Mutating a minibinder against a Bacteroidota nucleotidyltransferase family protein

Target sequence: MIAPTSAIILAGGMGTRLRHVLPDIPKPMAPLRGKPFLEYILRYLIRQECRNAILSVGHMHEQIRDYFGEEYEQLQLHYVVEKYALGTGGAIKACLNTLSPEEDVWIVNGDTYFPIDMQFMAIEHLKNKATITIALKAMEKFSRYGSVAIDPSHLITQFNEKNYCEKGFINGGIYLCNASMINNLPEVDVFSFETDFLNQQTETKNIYGYTEDAYFIDIGIPEDYARAESELPDW

Starting binder: SDEEARRETRELLRMAKDVMRRARKIIRENAGDSDRDRRRRKRANKYLKKANSISDFLKQGLLAKNLRQMLMKYIRKLDRGVDQ

Folding the sequences together gives this model.
Amino acid sequence: MIAPTSAIILAGGMGTRLRHVLPDIPKPMAPLRGKPFLEYILRYLIRQECRNAILSVGHMHEQIRDYFGEEYEQLQLHYVVEKYALGTGGAIKACLNTLSPEEDVWIVNGDTYFPIDMQFMAIEHLKNKATITIALKAMEKFSRYGSVAIDPSHLITQFNEKNYCEKGFINGGIYLCNASMINNLPEVDVFSFETDFLNQQTETKNIYGYTEDAYFIDIGIPEDYARAESELPDW
Amino acid sequence: SDEEARRETRELLRMAKDVMRRARKIIRENAGDSDRDRRRRKRANKYLKKANSISDFLKQGLLAKNLRQMLMKYIRKLDRGVDQ
Repeated sequence: MIAPTSAIILAGGMGTRLRHVLPDIPKPMAPLRGKPFLEYILRYLIRQECRNAILSVGHMHEQIRDYFGEEYEQLQLHYVVEKYALGTGGAIKACLNTLSPEEDVWIVNGDTYFPIDMQFMAIEHLKNKATITIALKAMEKFSRYGSVAIDPSHLITQFNEKNYCEKGFINGGIYLCNASMINNLPEVDVFSFETDFLNQQTETKNIYGYTEDAYFIDIGIPEDYARAESELPDW
Repeated sequence: SDEEARRETRELLRMAKDVMRRARKIIRENAGDSDRDRRRRKRANKYLKKANSISDFLKQGLLAKNLRQMLMKYIRKLDRGVDQ
């Protein structure tokens, strides 16, 4: 068994938190060190031996497609254009429709960089016999994320609402699952993956957290975006 | 074949034990309260946990194509991390 080589990238958000800073570009194209932020995600996926990326794209998607085209180095790029805002769940569902139901797949947020060891996360996923494994970031003194509760075996027991937390785990925006998950998603086109699906799935006791101490940044947060120029490596 | 899989499992288990042994040595040799000792122990503990988890995976009768490459990487990281 090897880690999946296909990854869905959620790049269709409206970018409302950065709109007043970058009004004419999609958030994944936000420049860092003279390059689009999305390029950091693509290079990470290449280092993790991915060969296909399925990009869910929305408003201003032509900027993404015109820049990257249909391949980036050895990574093949496929675009799923959101005709209207689908939410994270709707975007995932549209991308899963393009995959064989037997396939395992990565799902990554297009506005976070969290370079965990995907190969080891896949080992943990198989060891736990998980339906979904979610990469979790340990954080201190935060209020803009909901915390994720895990038990000693790393089973996810609850997704909490945004609130102040002295210490906790947050959803790091990387998921491993099988494409057949589409059969369990809401039948509607527009929904939130977290609030309209994941929150209810904790009762099935088959969703696990993968924790790793790795760099984390969310460019949807202006302070993080400002920091990223000095924190992200050259390639 | 089943024989080849059992042979590979034994080899990989030996490699995982080697990673764990190397990591435990680093933890013992860097037991002080300095920032350097804490960083070295934290790094070694990371690879100790990963190797132990791979050992458990193998003991369940599972194999993955990249396990040898992963374990070799952990050995290299432990060797490099000692000097930092």

Every structure and binding outcome here comes from prediction, not measurement.

1. Q: Binder Met70, in helix 3, rests against target Gln119, Phe120 and Ile123. What is the expected outcome of mutating methionine 70 to phenylalanine?

A: Predicted binding is greatly diminished, and no reliable complex emerges. In this sequence context, a rigid ring may fit less easily than flexible methionine. The starting binder remains the current lead.

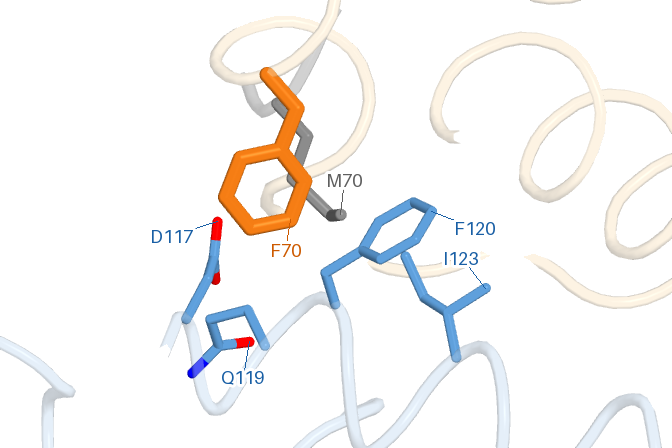
Methionine 70 (gray) to phenylalanine (orange), with target Gln119, Phe120 and Ile123 (blue). Each close-up shows one of several predicted models, with close polar atoms joined by dashes; the text goes by what most predictions agree on, which may be fewer bonds.

2. Q: Binder Tyr74, in helix 3, grazes target Asp117 and Phe120. Is tyrosine 74 to isoleucine expected to reinforce the interaction?

A: Yes, the predicted interaction is reinforced, and this mutant becomes the current lead. Ile74 only brushes Phe120. Binder Asn66 and Leu67 reach target Ile2, while Leu67 leaves target Ile123 and binder Ser53 loses contacts. The smaller side chain may let the helices settle differently.

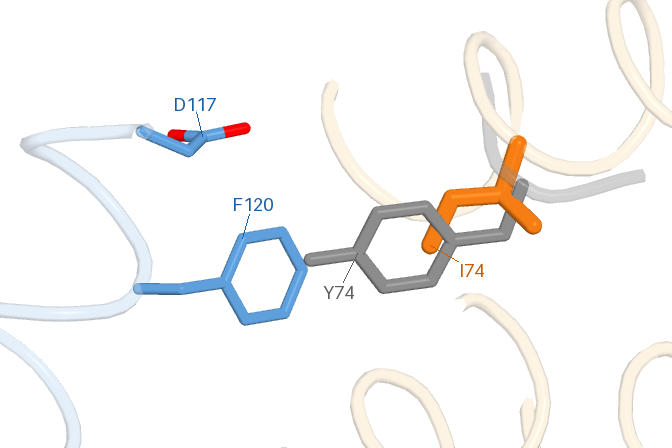
Tyrosine 74 to isoleucine, with target Asp117 and Phe120.

3. Q: Binder Phe57, in helix 2, lies against target Ile123, Leu126 and Lys127; binder Leu67, in helix 3, meets target Ile2. Do phenylalanine 57 to aspartate and leucine 67 to glutamate weaken the modelled interaction?

A: Yes, severely, with no dependable binding arrangement predicted. Burying carboxylates against nonpolar side chains is probably costly, though neither mutation is isolated. Both are dropped.

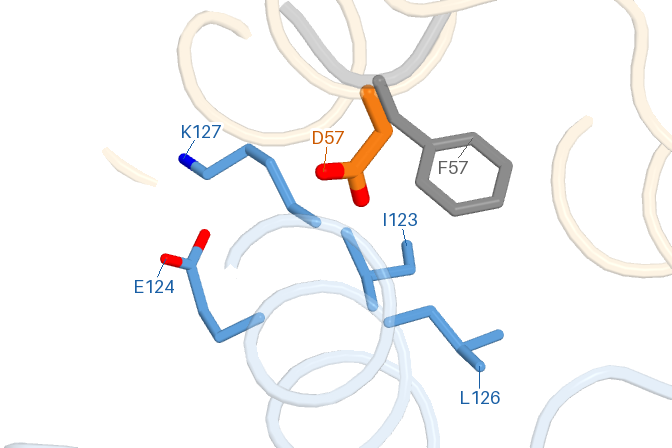
Phenylalanine 57 to aspartate, overlaid on the earlier pose, with target Ile123, Leu126 and Lys127.

4. Q: Binder Lys50, in helix 2, forms a salt bridge with target Asp117 and leans on target Phe120; binder Leu62, in a loop, skims target Leu126. What is the expected outcome of lysine 50 to methionine with leucine 62 to lysine?

A: Much poorer binding is predicted, with the binder's placement uncertain. Losing the polar tip at 50 or adding charge at 62 could be responsible. The current lead stands.

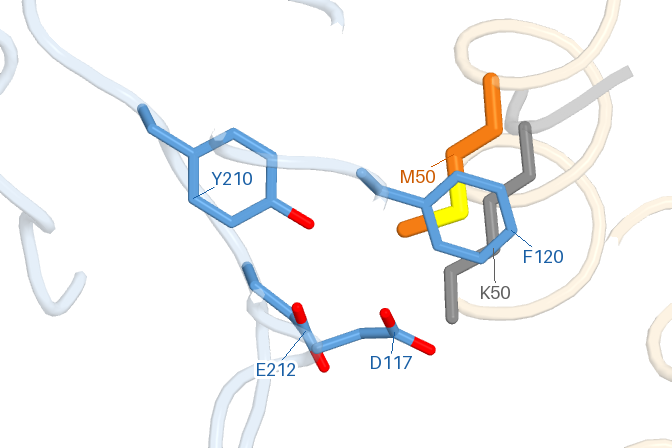
Lysine 50 to methionine, with target Asp117 and Phe120.

5. Q: Binder Lys49, in helix 2, hydrogen-bonds to the backbone and side chain of target Thr211. Is lysine 49 to tyrosine expected to reinforce the interaction?

A: No, the predicted interaction is badly undermined, and the mutant is discarded. Tyr49 bonds to target Glu124 instead, and binder Asn66 loses its hydrogen bond to target Ile2. The new bond apparently cannot replace those lost.

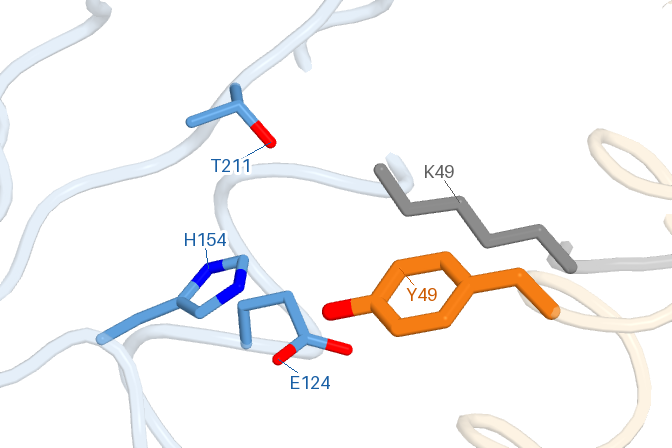
Lysine 49 to tyrosine, with target Glu124, His154 and Thr211.

6. Q: In helix 2, binder Lys50 engages target Asp117 and Phe120, and binder Asp56 touches target Lys127. Do lysine 50 to phenylalanine and aspartate 56 to asparagine weaken the modelled interaction?

A: Yes, sharply, and no convincing complex is predicted. Each mutation removes a charge that complements the nearby target, so either could contribute. Neither is kept.

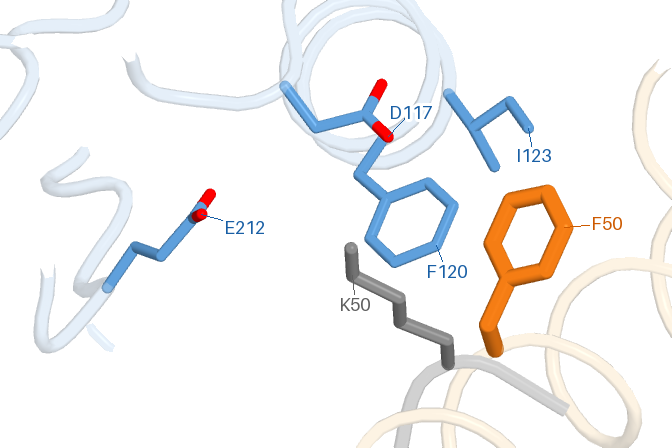
Lysine 50 to phenylalanine, with target Asp117 and Phe120.

7. Q: Binder Phe57 sits against target Ile123, Leu126 and Lys127. What is the expected outcome of phenylalanine 57 to tyrosine?

A: Predicted binding falls steeply, so phenylalanine stays. Tyr57 retains Ile123 and Leu126 but loses Lys127. The added hydroxyl may be hard to accommodate on this largely nonpolar patch.

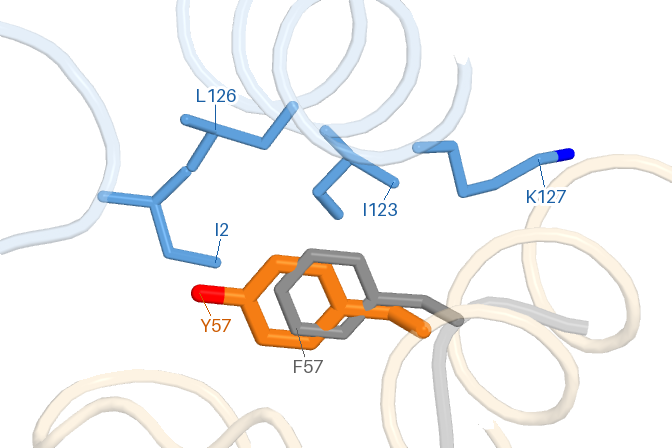
Phenylalanine 57 to tyrosine, with target Ile123, Leu126 and Lys127.

8. Q: Binder Lys50 contacts target Asp117 and Phe120; binder Met70 covers target Gln119, Phe120 and Ile123. Are lysine 50 to valine and methionine 70 to valine expected to reinforce the interaction?

A: No, it is predicted to be heavily undermined, with no trustworthy placement. Valine is short and, being beta-branched, a poor helix former, which could hurt at either site. The current lead is unchanged.

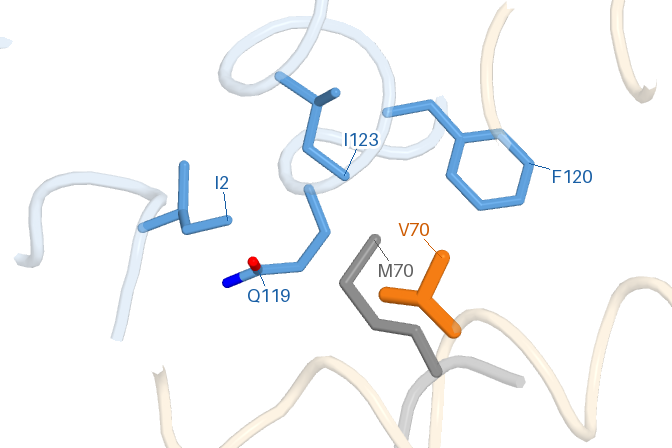
Methionine 70 to valine, with target Gln119, Phe120 and Ile123.

9. Q: Binder Met70 touches target Gln119, Phe120 and Ile123. Does methionine 70 to leucine weaken the modelled interaction?

A: No, the predicted interaction tightens, making this the current lead. Leu70 keeps Gln119 and Phe120 but loses Ile123, so contacts alone do not explain the gain. Leucine suits helices and may sacrifice less flexibility on binding.

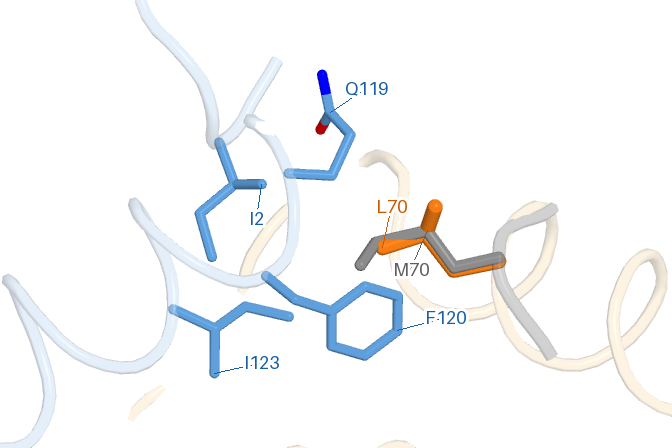
Methionine 70 to leucine, with target Gln119, Phe120 and Ile123.

10. Q: Binder Arg24, in helix 1, has no lasting target contact; binder Lys50 meets target Asp117 and Phe120. What is the expected outcome of arginine 24 to lysine with lysine 50 to glutamine?

A: Improved binding is predicted, and both mutations carry forward. Lys24 has no lasting contact either, while Gln50 rests on Phe120 without the salt bridge, which is evidently dispensable here. Polar, helix-friendly glutamine may suit this site, but neither mutation can be credited alone.

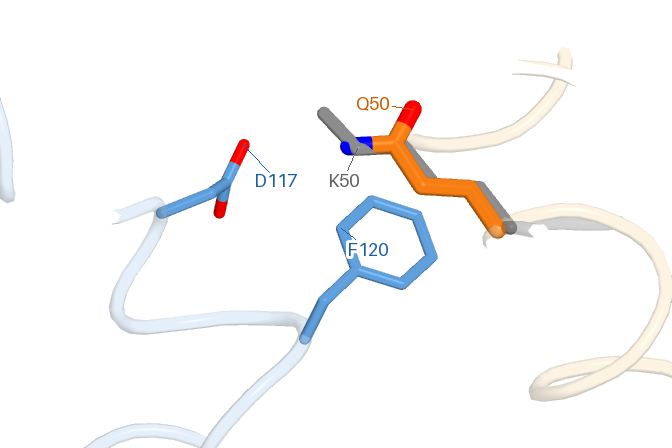
Lysine 50 to glutamine, with target Asp117 and Phe120.

11. Q: Binder Ile54, in helix 2, presses against target Phe120. Is isoleucine 54 to tryptophan expected to reinforce the interaction?

A: No, the predicted interaction is greatly undermined, and no clear docking arrangement remains. The bulky indole probably crowds the interface. Isoleucine stays.

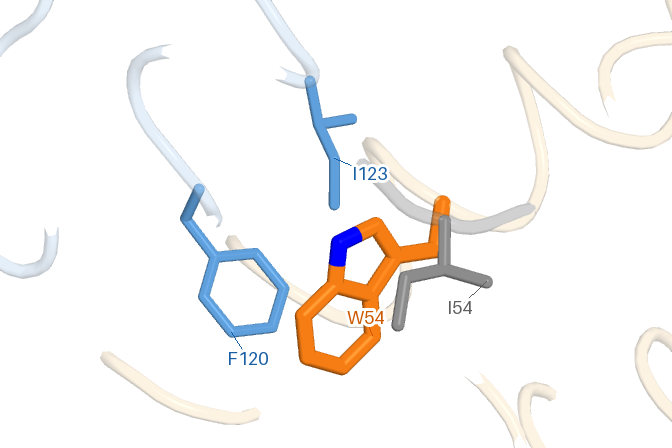
Isoleucine 54 to tryptophan, overlaid on the earlier pose, with target Phe120 and Ile123.

12. Q: Binder Leu70 contacts target Gln119 and Phe120, and binder Ile74 just reaches Phe120. Do leucine 70 to phenylalanine and isoleucine 74 to tyrosine weaken the modelled interaction?

A: No, it is predicted to tighten, and this mutant becomes the current lead. Phe70 meets target Ile2, Ala3, Gln119 and Ile123. Tyr74 hydrogen-bonds to target Asp117 and lies against Gln119, Phe120 and Ile123. Binder Ser53 regains contacts and binder Leu71 reaches Ile123, while binder Asp56, Gln60 and Ala64 lose contacts. The rings plausibly cover this surface more fully. The first mutant also has Phe70 and Tyr74 yet fares poorly; it differs only at 24 and 50, suggesting that Gln50, the one at the interface, helps accommodate them.

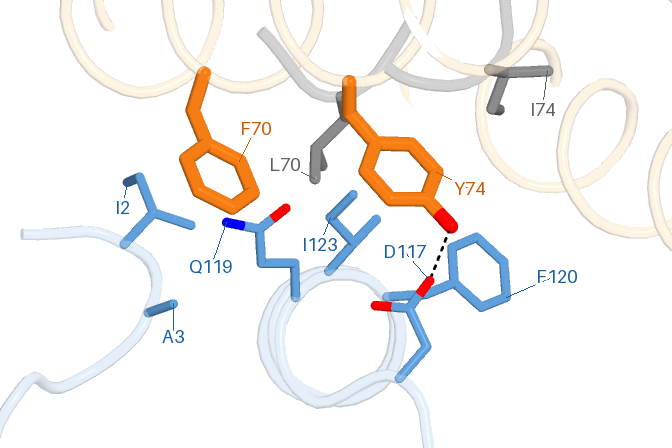
Leucine 70 to phenylalanine and isoleucine 74 to tyrosine, with the old binder overlaid on the new pose beside target Ile2, Asp117, Gln119 and Ile123.

13. Q: Binder Leu67 and Phe70 both touch target Ile2, with Phe70 also on target Ala3, Gln119 and Ile123. What is the expected outcome of leucine 67 to isoleucine with phenylalanine 70 to leucine?

A: Predicted binding is much diminished, without a credible complex, and both mutations are dropped. Leucine at 70 helps in an earlier background, so the cause may be its changed neighbors or beta-branching at 67.

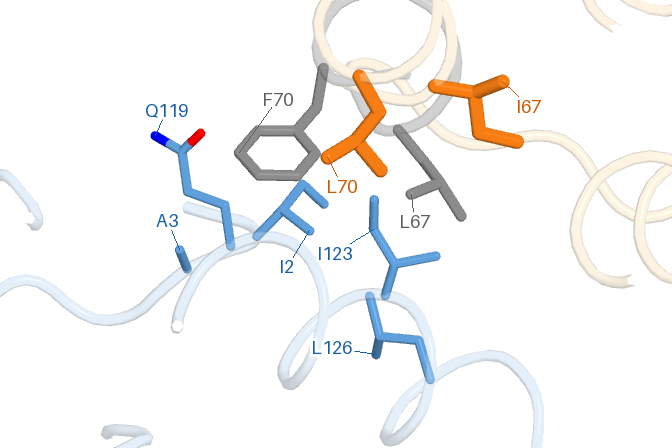
Leucine 67 to isoleucine and phenylalanine 70 to leucine, overlaid on the earlier pose, with target Ile2, Ala3, Gln119 and Ile123.

14. Q: Binder Ser53, in helix 2, touches target Phe120 and hydrogen-bonds to target Glu124 and Lys127; binder Phe57 covers target Ile123, Leu126 and Lys127. Are serine 53 to phenylalanine and phenylalanine 57 to leucine expected to reinforce the interaction?

A: No, it is predicted to be far weaker, so the current lead stands. Phe53 contacts target Phe120, Ile123, Glu124 and Lys127 without hydrogen bonds, and Leu57 keeps only Lys127. Although binder Leu67 gains Leu126, the added packing apparently cannot offset these losses.

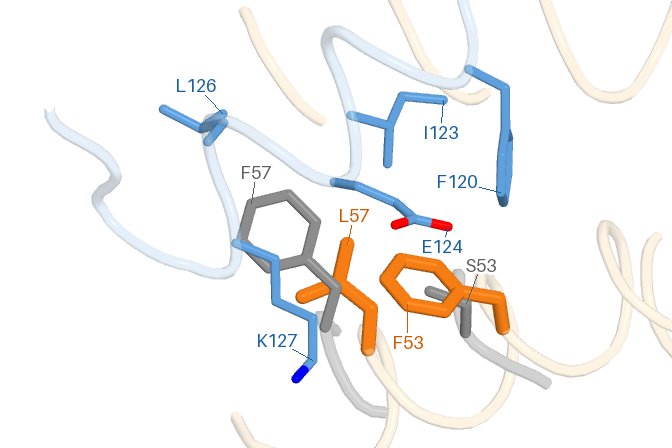
Serine 53 to phenylalanine and phenylalanine 57 to leucine, with target Phe120, Ile123, Glu124 and Lys127.

15. Q: Binder Lys46, in helix 2, forms a salt bridge with target Glu212. Does lysine 46 to arginine weaken the modelled interaction?

A: No, predicted binding is essentially unaffected, and lysine is retained. Arg46 makes no persistent target contact, suggesting that this bridge contributes little.

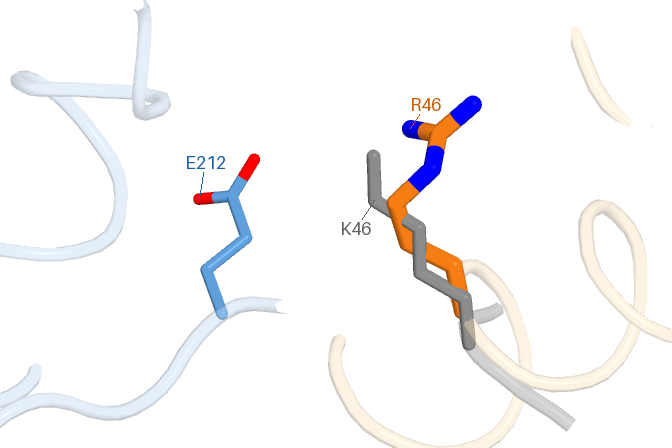
Lysine 46 to arginine, with target Glu212.

16. Q: Binder Phe70 nestles among target Ile2, Ala3, Gln119 and Ile123. What is the expected outcome of phenylalanine 70 to tryptophan?

A: Diminished binding is predicted, so phenylalanine stays. Trp70 keeps Ile2 and Gln119, hydrogen-bonding to the latter, and binder Gln60 bonds to the backbone of target Lys127. However, Ala3 and Ile123 are lost, suggesting that the larger ring fits less snugly.

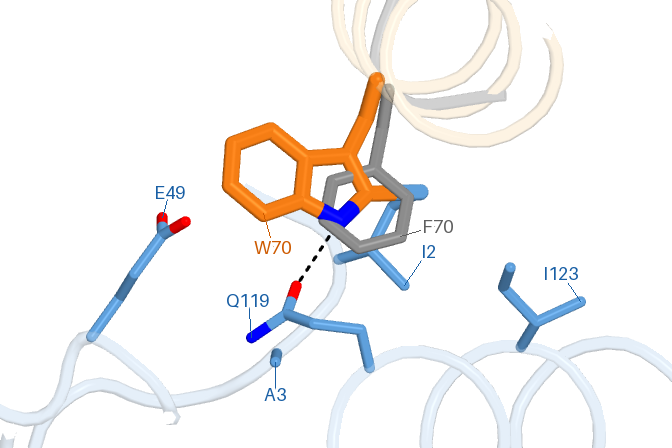
Phenylalanine 70 to tryptophan, with target Ile2, Ala3, Gln119 and Ile123.

The best design is mutant 12, with a confidently modelled interface and far better predicted binding than the start. Its net mutations are arginine 24 to lysine, lysine 50 to glutamine and methionine 70 to phenylalanine.

Final binder: SDEEARRETRELLRMAKDVMRRAKKIIRENAGDSDRDRRRRKRANKYLKQANSISDFLKQGLLAKNLRQFLMKYIRKLDRGVDQ

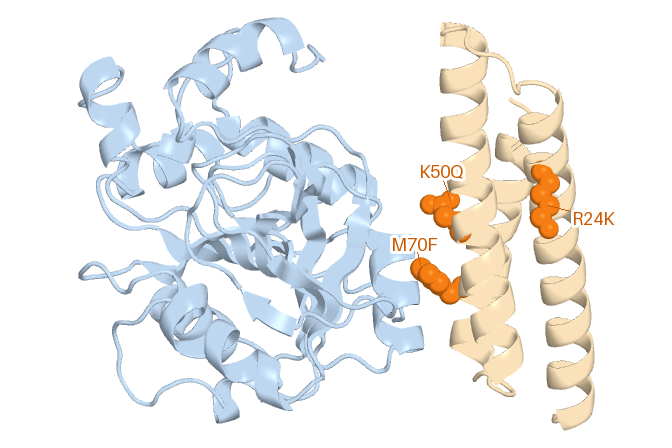
The final complex, with the target pale blue, the binder pale orange and side chains differing from the start as orange spheres.

The predictions favor a binder whose helices 2 and 3 cover target Gln119, Phe120, Ile123 and Leu126 and reach target Ile2. On the binder, they favor phenylalanine at 57, aliphatic side chains at 54, 67 and 71, and Phe70 with Tyr74 in a background containing Gln50. A small hydrogen-bonding residue appears to suit 53, facing target Glu124 and Lys127. Binder Lys42, Lys73 and Lys77 form modelled salt bridges with target Asp213, Glu49 and Asp117, respectively, though their value is untested.

The predictions disfavor tryptophan at binder positions 54 and 70 and tyrosine at 49 and 57. Paired mutations also caution, less decisively, against acids at 57 and 67 and nonpolar residues at 50. These preferences depend on context: a side chain disfavored in one background can be favored in another.